Designing a minibinder against archaemetzincin

The target was archaemetzincin from Thermoprotei: MKVVLTPLGRVHRSVNELVSNVLARTFNSEVTVHSELSIPGECVDSLRGQVRADCLTTWLMSRMRRESVDYDIALGIADVDGYIPGLNFVFGVAFPSLKTATVYLARLRFGVSKDGESYSKFLERMIKEVMHELGHLLGLRHCSNPRCVMHFSNSVFDTDMKSWRFCSKCFRELVARGVYVSSGAVLNS

The starting binder was: VVRASGAPGPLEGLDDDKRQAIYALDLILDLARRPEFTPESREYVREAAKIIRNVSDEEVIARMGPGQREVFEEIKKNGLSVETFEKLREALR

Folding the sequences together gives this model.
């Protein structure tokens, strides 16, 4: 499985490196880190101070195809606040028909100070959201198990209560779809 | 798919600290609407209220709707006691 990981706007190198390493190990995927791209102004809602996630996800897919990038999945990471029409914000969106997802980091920084201890909590939340959106692109729906990474999050509270790992049901569904998943990314049954 | 309770329009021109206060209010309102208020969620409410109390606030308050502003100003002035949070929960039912 080939994943192109694209930083959208300014994103710290540690974010890109961690996401790349987790995806490569979890799915035995080939991860290419694209150079940083500027978020297109047409996707910025200046009055809200947010980015239209539906706009940005579609734009990312179009950009990767225009560049003739060889990939199965496109993933964008944006250190900004995102939304889609009808919702006040999103942590991420996945469009399975486009094989593309985007993740928004701004709200995942809740309670994170500049000290090193709380930064790991931010990185954990980010990985949970990345894994959640990848799960959707790989054919999974939301899971009712509140410990499963496929459980929906209304806020960082839900994100912190769940694992970055798939439950056994979601894992079996991925295997049935021919997706390799490392045992380290599966909740103990 | 996440439904947030905050007012998304007021964020234009705000710096990060002021944005974090808006996000903290959104978290308080999300937790207030839940059927249960647990010890775990109480700690998140406390942390969110602390963020709100520590922000320099004139520009943030100007960006809020009346009900959100009332909650925000109460937290700025008095913090968010368990009693006040339970009154908020009742008002959201």
């Amino acid at each position: 499985m080939k994943v192109v990981l694209t930083p959208l706007g300014r994103v710290h190198r540690s974010v890109n490196e961690l996401v790349s390493n987790v995806l490569a190990r979890t799915f035995n995927s080939e991860v290419t880190v694209h150079s940083e791209l500027s978020i297109p102004g047409e996707c910025v809602d200046s009055l809200r101070g947010q980015v239209r996630a539906d706009c940005l996800t579609t734009w990312l897919m179009s950009r990767m195809r225009r560049e003739s990038v060889d990939y199965d999945i496109a993933l964008g990471i944006a250190d900004v606040d995102g939304y889609i029409p009808g919702l006040n914000f999103v942590f991420g969106v996945a469009f399975p028909s486009l094989k593309t997802a985007t993740v928004y980091l701004a709200r995942l920084r809740f309670g994170v100070s500049k000290d090193g201890e709380s930064y790991s909590k931010f990185l954990e939340r980010m990985i949970k959201e990345v894994m959640h959106e990848l799960g959707h692109l790989l054919g999974l729906r939301h899971c009712s198990n509140p410990r499963c990474v496929m459980h929906f999050s209304n806020s960082v509270f839900d994100t912190d209560m769940k694992s970055w790992r798939f439950c056994s049901k979601c894992f079996r569904e991925l295997v049935a779809r021919g997706v390799y998943v490392s045992s380290g990314a599966v909740l103990n049954s | 798919v996440v439904r947030a309770s905050g007012a998304p329009g007021p964020l234009e021109g705000l710096d990060d600290d002021k944005r974090q206060a808006i996000y903290a209010l959104d978290l308080i309102l999300d937790l207030a609407r839940r059927p249960e208020f647990t010890p775990e969620s109480r700690e998140y409410v406390r942390e969110a209220a602390k963020i709100i109390r520590n922000v320099s606030d004139e520009e943030v308050i100007a960006r809020m709707g009346p009900g959100q502003r009332e909650v925000f100003e109460e937290i700025k002035k008095n913090g968010l006691s368990v009693e006040t949070f339970e009154k908020l929960r009742e008002a959201l039912r």

Every structure and outcome here reflects how a computer model saw the interface, and none was measured in a lab.

Step 1. When we introduced Val2Ala and Ala24Arg, we saw much looser predicted binding. The binder's Val2, in its opening loop, had rested against the target's Ser153 and Asn154, while Ala24, in helix 1, had grazed the target's Phe110. The variant could not be placed reliably, so we could only infer that losing part of the valine or crowding in an arginine had unsettled the fit.

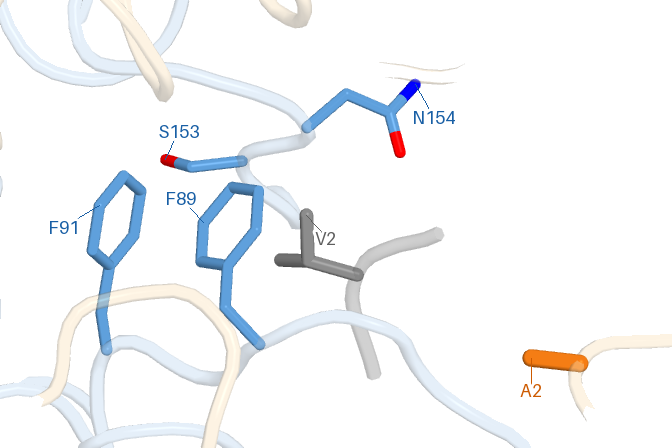
Val2Ala, laid onto the earlier design's pose near the target's Phe89, Phe91, Ser153 and Asn154, with the old side chain gray, the new one orange and target residues blue. Here and below, any dashes link polar atoms that lie close in one sampled model; the text counts only contacts that most of the models share.

Step 2. What Val1Gly with Glu12Ala did to predicted binding was improve it. At the start of the loop, faint contact with the target's Leu87 and His142 gave way to faint contact with Phe152 and Asn154. Glu12 had leaned on the target's Ser46, whereas alanine skimmed the stretch from Ser46 to Gly49. Smaller residues may have let the loop settle more easily. Both swaps were carried forward.

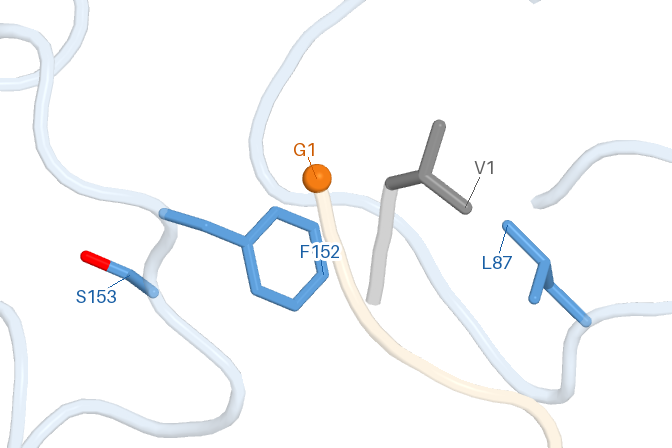
Val1Gly beside the target's Leu87, Phe152 and Ser153.

Step 3. With Pro8Leu and Arg19Asn, the binder was predicted to hold more loosely than the best design so far. Leucine gave the loop a new contact with the target's Val80, but the shorter asparagine in helix 1 dropped Arg19's hydrogen bond to the target's Gly49 backbone. The binder shifted, and its Leu11 lost a backbone hydrogen bond with the target's Arg48. A new bond from the binder's Arg63 to that residue's backbone apparently did not compensate.

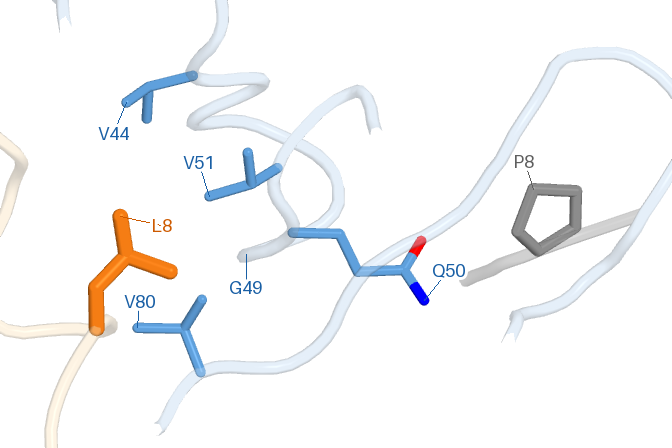
Pro8Leu near the target's Gly49, Gln50 and Val80, with the old binder laid onto the new pose.

Step 4. When we tried Ala12Leu and Ile51Val, the modelled binding loosened. Despite its size, Leu12 only brushed the target's Gly49. In helix 2, Ile51 had sat against the target's Phe110, and valine, one carbon smaller, hardly reached it. Thinner hydrophobic cover on that ring was a plausible cost.

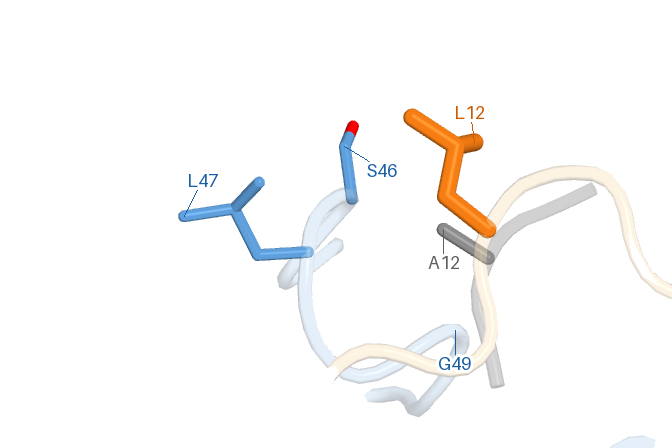
Ala12Leu beside the target's Ser46, Leu47 and Gly49.

Step 5. Asp30Asn with Glu47His did essentially nothing to predicted binding. In helix 1, Asn30 gave up a hydrogen bond to the target's Ser155 but removed a negative charge near its Asp158, perhaps an even trade. In helix 2, position 47 moved from the target's Phe110 to Gly111. The binder's Gln20 also engaged those two residues, while contacts with the target's Ala106 and Val156 faded. Neither swap was kept.

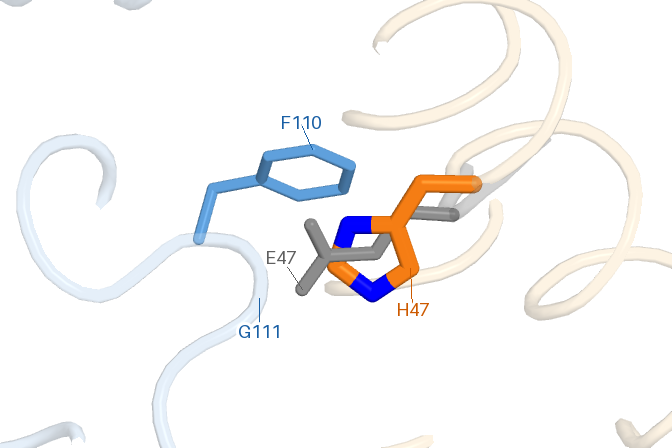
Glu47His beside the target's Phe110 and Gly111.

Step 6. For Glu40Tyr with Ile51Tyr, both in helix 2, the prediction was a looser hold. Glu40 had lain against the target's Phe157, which tyrosine scarcely touched. Tyr51 reached both Phe110 and Gly111 on the target, but the binder's Arg19 lost its bond to Gly49 and its Tyr23 left Asp81. The larger rings seemed to redistribute contact without improving the fit.

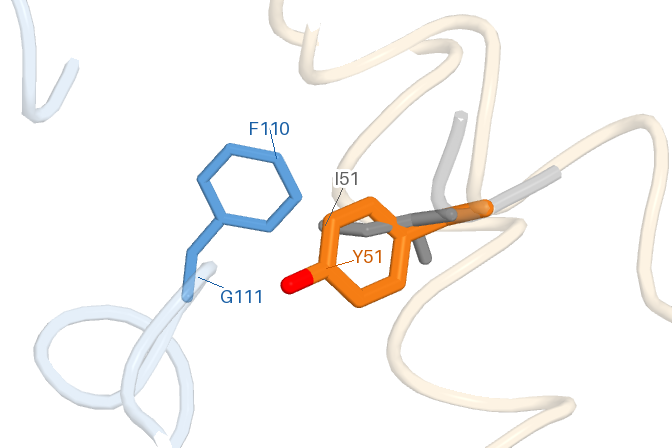
Ile51Tyr beside the target's Phe110 and Gly111.

Step 7. When we introduced Ala4Gly and Pro10Asn, predicted binding held steady, and we kept neither. Both loop positions stayed at the fringe, 4 near the target's Leu87 and 10 near its Leu47 and Arg48. There was probably little side-chain contact to lose.

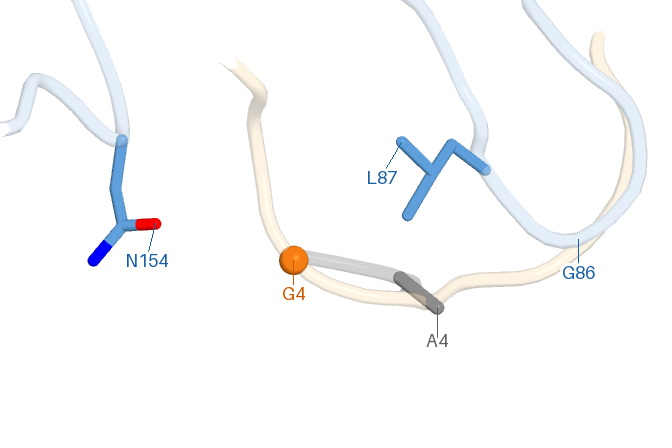
Ala4Gly near the target's Gly86, Leu87 and Asn154.

Step 8. What Arg34Tyr with Glu40Trp did to computed binding was reduce it sharply. Arg34, in the loop after helix 1, had formed a salt bridge with the target's Asp158. Tyrosine hydrogen-bonded to Ser155 and Asp158 and met Phe157, which Trp40 also touched, while the binder's Asp30 let go of Ser155. Neutral contacts may have been a poor substitute for the charge pair, though the bulky tryptophan could also have been responsible.

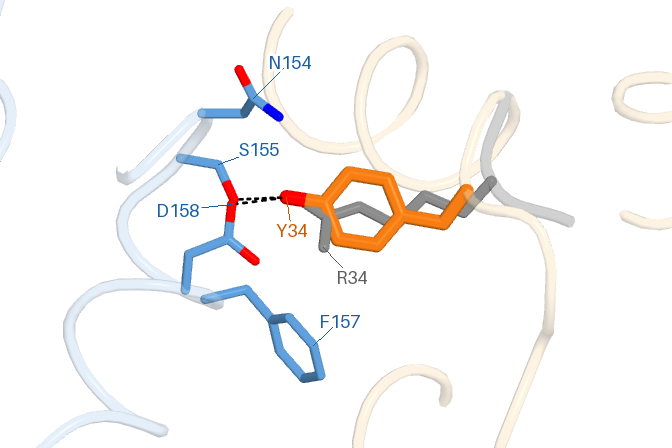
Arg34Tyr beside the target's Ser155, Phe157 and Asp158.

Step 9. With Gln20Ser and Tyr44Asp, the binder was expected to bind far more loosely, and no dependable arrangement emerged. Gln20, in helix 1, had made only light contact around the target's Phe110. Tyr44, in helix 2, had lain against the target's Phe157 and hydrogen-bonded to its Asp160. Aspartate removed the ring and would have set one acid against another, making it the likelier cause.

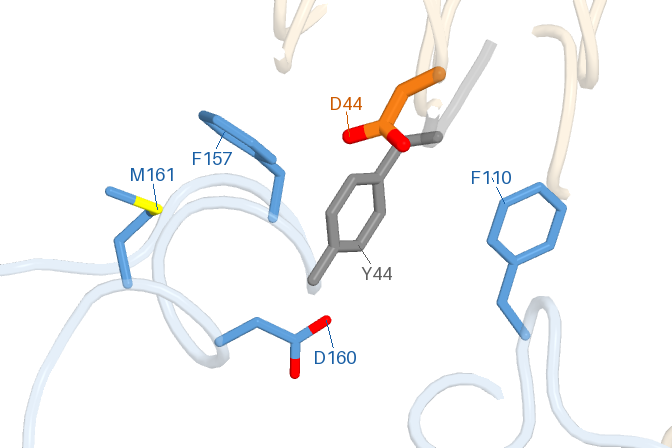
Tyr44Asp near the target's Phe157, Asp160 and Met161.

Step 10. When we tried Arg3Glu and Ala4Pro, modelled binding stayed about level. Both loop residues lost their glancing contact near the target's Leu87. Even a charge reversal and a stiffer backbone were tolerated, which suggested that these side chains contributed little. Neither swap was retained.

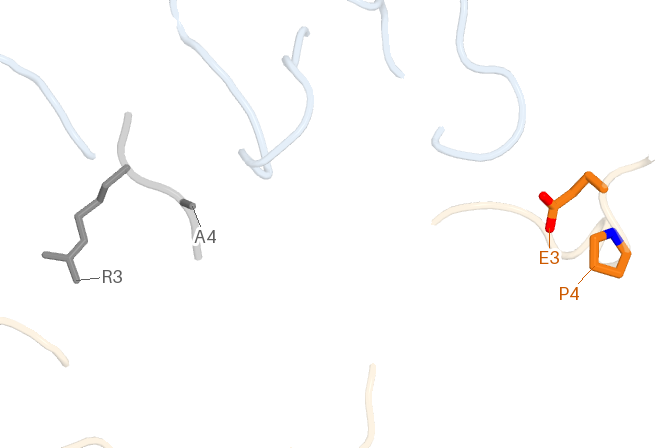
Arg3Glu and Ala4Pro, with the old binder laid onto the new pose and no target residue close enough to draw.

Step 11. Tyr23His with Glu40Trp cut predicted binding steeply. In helix 1, Tyr23 had spanned the target's Asp81, Ala106 and Arg107, and the smaller histidine no longer reached Asp81. Trp40 touched the target's Met161 as well as Phe157, but the binder's Leu27 came off Val156. Tryptophan at 40 had now appeared in two large losses, although never alone.

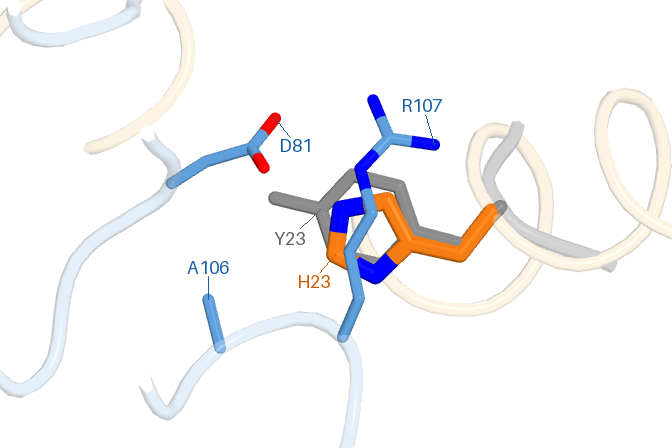
Tyr23His beside the target's Asp81, Ala106 and Arg107.

Step 12. For Gly9Ile with Thr84Val, the prediction was a tighter hold than the best design so far. Neither Ile9 in the loop nor Val84 in helix 5 made lasting contact with the target, so any effect was presumably indirect. The binder's Leu11 met the target's Asp81, and Gln20 settled on Phe110 and hydrogen-bonded to the Gly111 backbone, while a few other contacts lapsed. Gln20 had done the same in steps 5 and 6 without benefit, so the contacts did not fully explain the gain. Both swaps were carried forward.

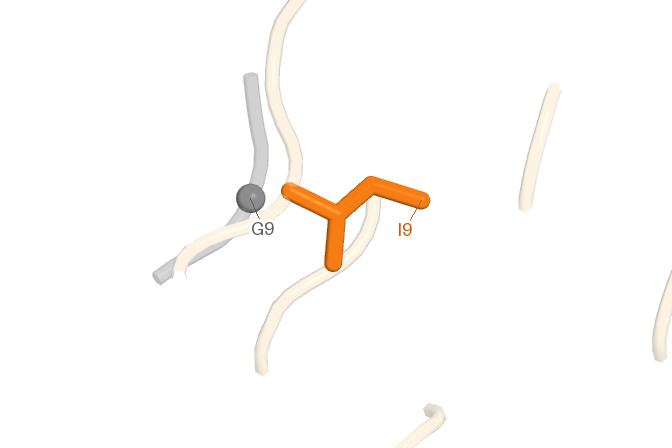
Gly9Ile, with no target residue near enough to draw.

Step 13. When we introduced Pro10Asp and Ile51Leu, we saw looser predicted binding. Asp10 stayed at the edge of the target's Leu47 and Arg48, and Leu51 still met Phe110. Elsewhere, however, the binder's Val2 left Phe89, Leu11 left Asp81 and Gln20 left Phe110. A freer loop or a differently branched side chain might have disturbed the wider fit.

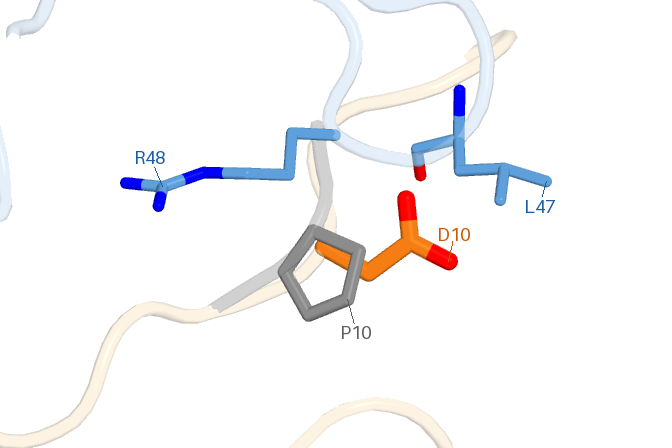
Pro10Asp near the target's Leu47 and Arg48.

Step 14. What Leu27Arg with Ile51Leu did to modelled binding was weaken it greatly, leaving no trustworthy placement. Leu27, in helix 1, and Ile51 had both pressed against the target's Phe110. Since Leu51 had come with a milder loss in step 13, suspicion fell on burying arginine's charge in this hydrophobic patch.

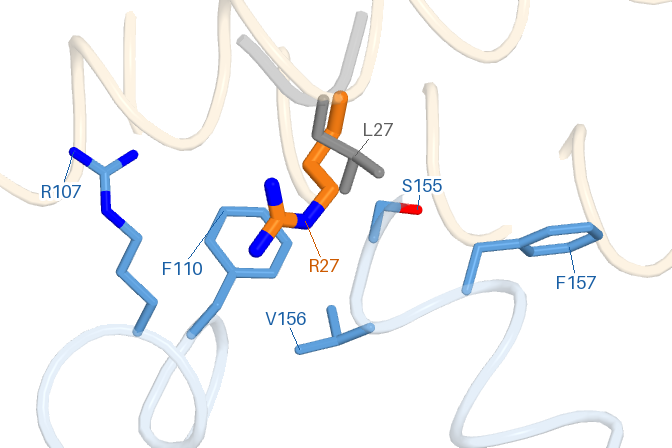
Leu27Arg among the target's Arg107, Phe110, Val156 and Phe157.

Step 15. With Pro10Ile and Ala48Lys, the predicted hold was much weaker. Ile10 made firmer contact with the target's Arg48, and the binder's Lys48, in helix 2, with Phe110. But the lysine also brought its positive charge near the target's Arg125, and the binder's Tyr23 and Glu40 lost touch with Asp81 and Phe157, respectively. Repulsion and crowding may have outweighed the added contact.

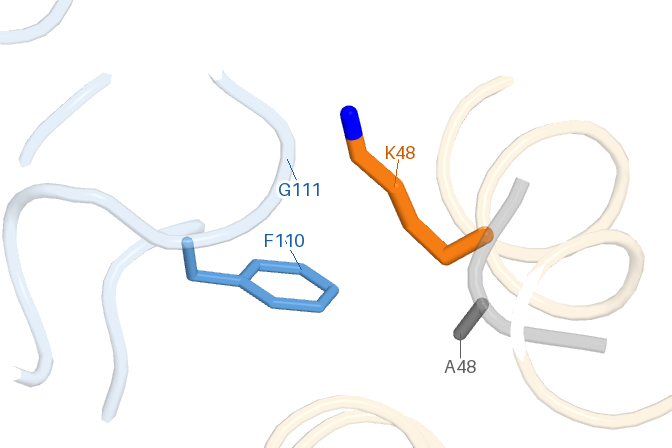
The binder's Ala48Lys beside the target's Phe110 and Gly111.

Step 16. When we tried Gln20Met and Asp30Ala, computed binding remained steady. Methionine kept contact with the target's Phe110 but could not replace glutamine's hydrogen bond to Gly111. Ala30 shed both the bonds to the target's Asn154 and Ser155 and the like charge near Asp158, while the binder's Leu27 regained Val156. As in step 5, Asp30 looked replaceable. Neither swap was kept.

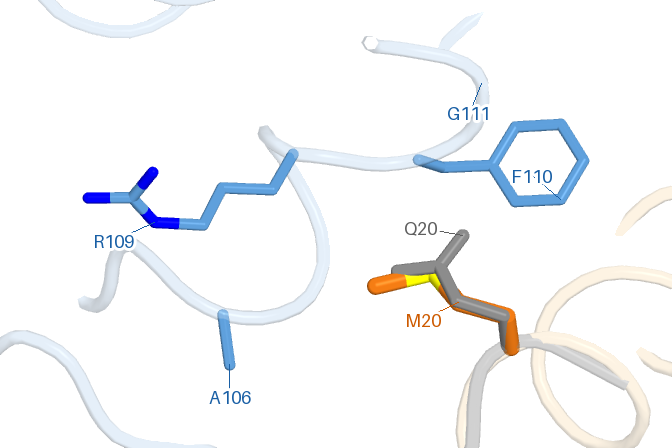
Gln20Met near the target's Ala106, Arg109, Phe110 and Gly111.

Step 17. Ala12Leu with Leu27Gln reduced predicted binding severely. Position 12 traded the target's Leu47 for Ser46, and the binder's Asp30 lost its bond to Asn154. Gln27 still lay against the target's Phe110, but with a polar amide in place of a hydrocarbon. Leu12 had accompanied a smaller loss in step 4, on an earlier design, so this again hinted that position 27 needed to be nonpolar.

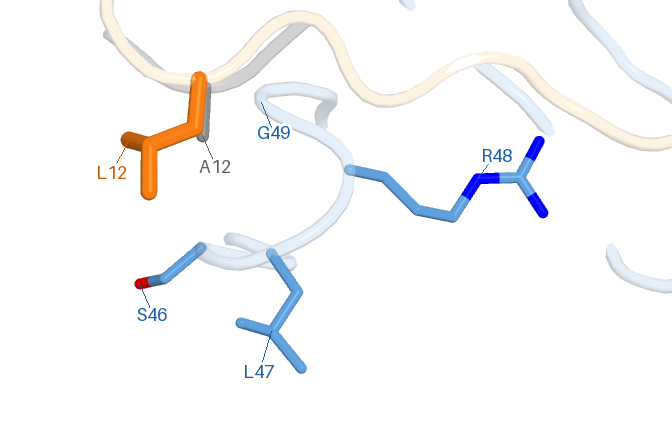
Ala12Leu beside the target's Ser46, Leu47, Arg48 and Gly49.

Step 18. For Arg19Trp with Ala24Ser, both in helix 1, the prediction was looser binding. Tryptophan leaned on the target's Gly49, which arginine by now only grazed, while the more polar Ser24 drew away from Phe110. The binder shifted, its Gln20 left Phe110, and its Leu11 lost both Asp81 and the backbone bond to Arg48. As in step 3, replacing Arg19 coincided with disruption of that loop bond.

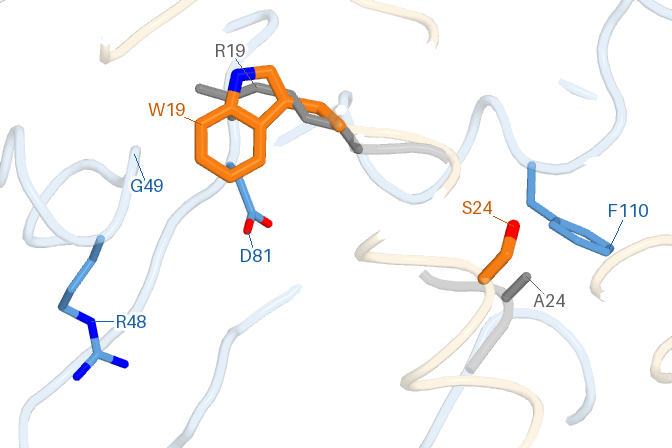
Arg19Trp and Ala24Ser near the target's Arg48, Gly49, Asp81 and Phe110.

The overall best design came from step 12. It carried Val1Gly, Gly9Ile, Glu12Ala and Thr84Val, and was predicted to bind better than the start, with a confidently modelled interface.

Its sequence was: GVRASGAPIPLAGLDDDKRQAIYALDLILDLARRPEFTPESREYVREAAKIIRNVSDEEVIARMGPGQREVFEEIKKNGLSVEVFEKLREALR

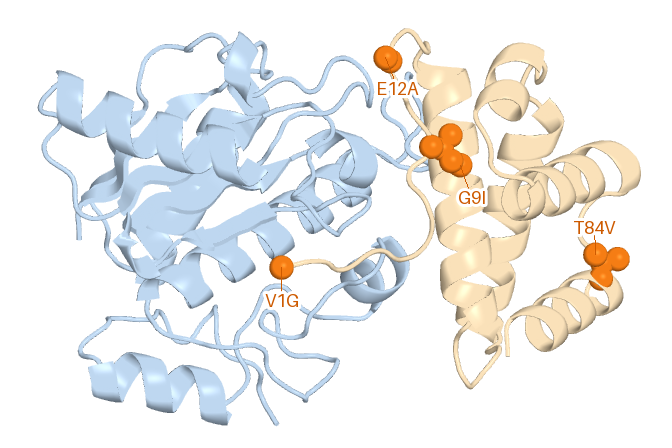
The final complex, with the target pale blue, the binder pale orange and side chains that differ from the start as orange spheres.

So what did this target want? Swaps always came in pairs, so single-position lessons remained inferences, but the predictions favored close cover of two exposed rings. The target's Phe110 suited the binder's hydrophobic Leu27 and Ile51, with small alanines at 24 and 48 and glutamine or methionine at 20. The target's Phe157 was covered by the binder's Leu31, Glu40, Ser41 and Tyr44.

Around those rings, the predictions favored keeping the binder's Tyr44 bonded to the target's Asp160, Arg34 paired with Asp158, and Tyr23 reaching Asp81. The binder's Asp26 formed a salt bridge with the target's Arg107, though it was never varied. In the opening loop, the favored design had Val2 against the target's Phe89 and Phe91, a small residue at 12, and backbone bonds to the target's Asn88 and Arg48. Binder positions 3, 4 and 30 were forgiving.

The predictions argued against polar or charged residues at 27, large aromatics at 40, an acid at 44, a positive charge at 48, and replacing Arg19 or Ile51. Extra contact from a bigger side chain repeatedly came with weaker modelled binding, whereas the gains came from changes in the loop and away from the interface.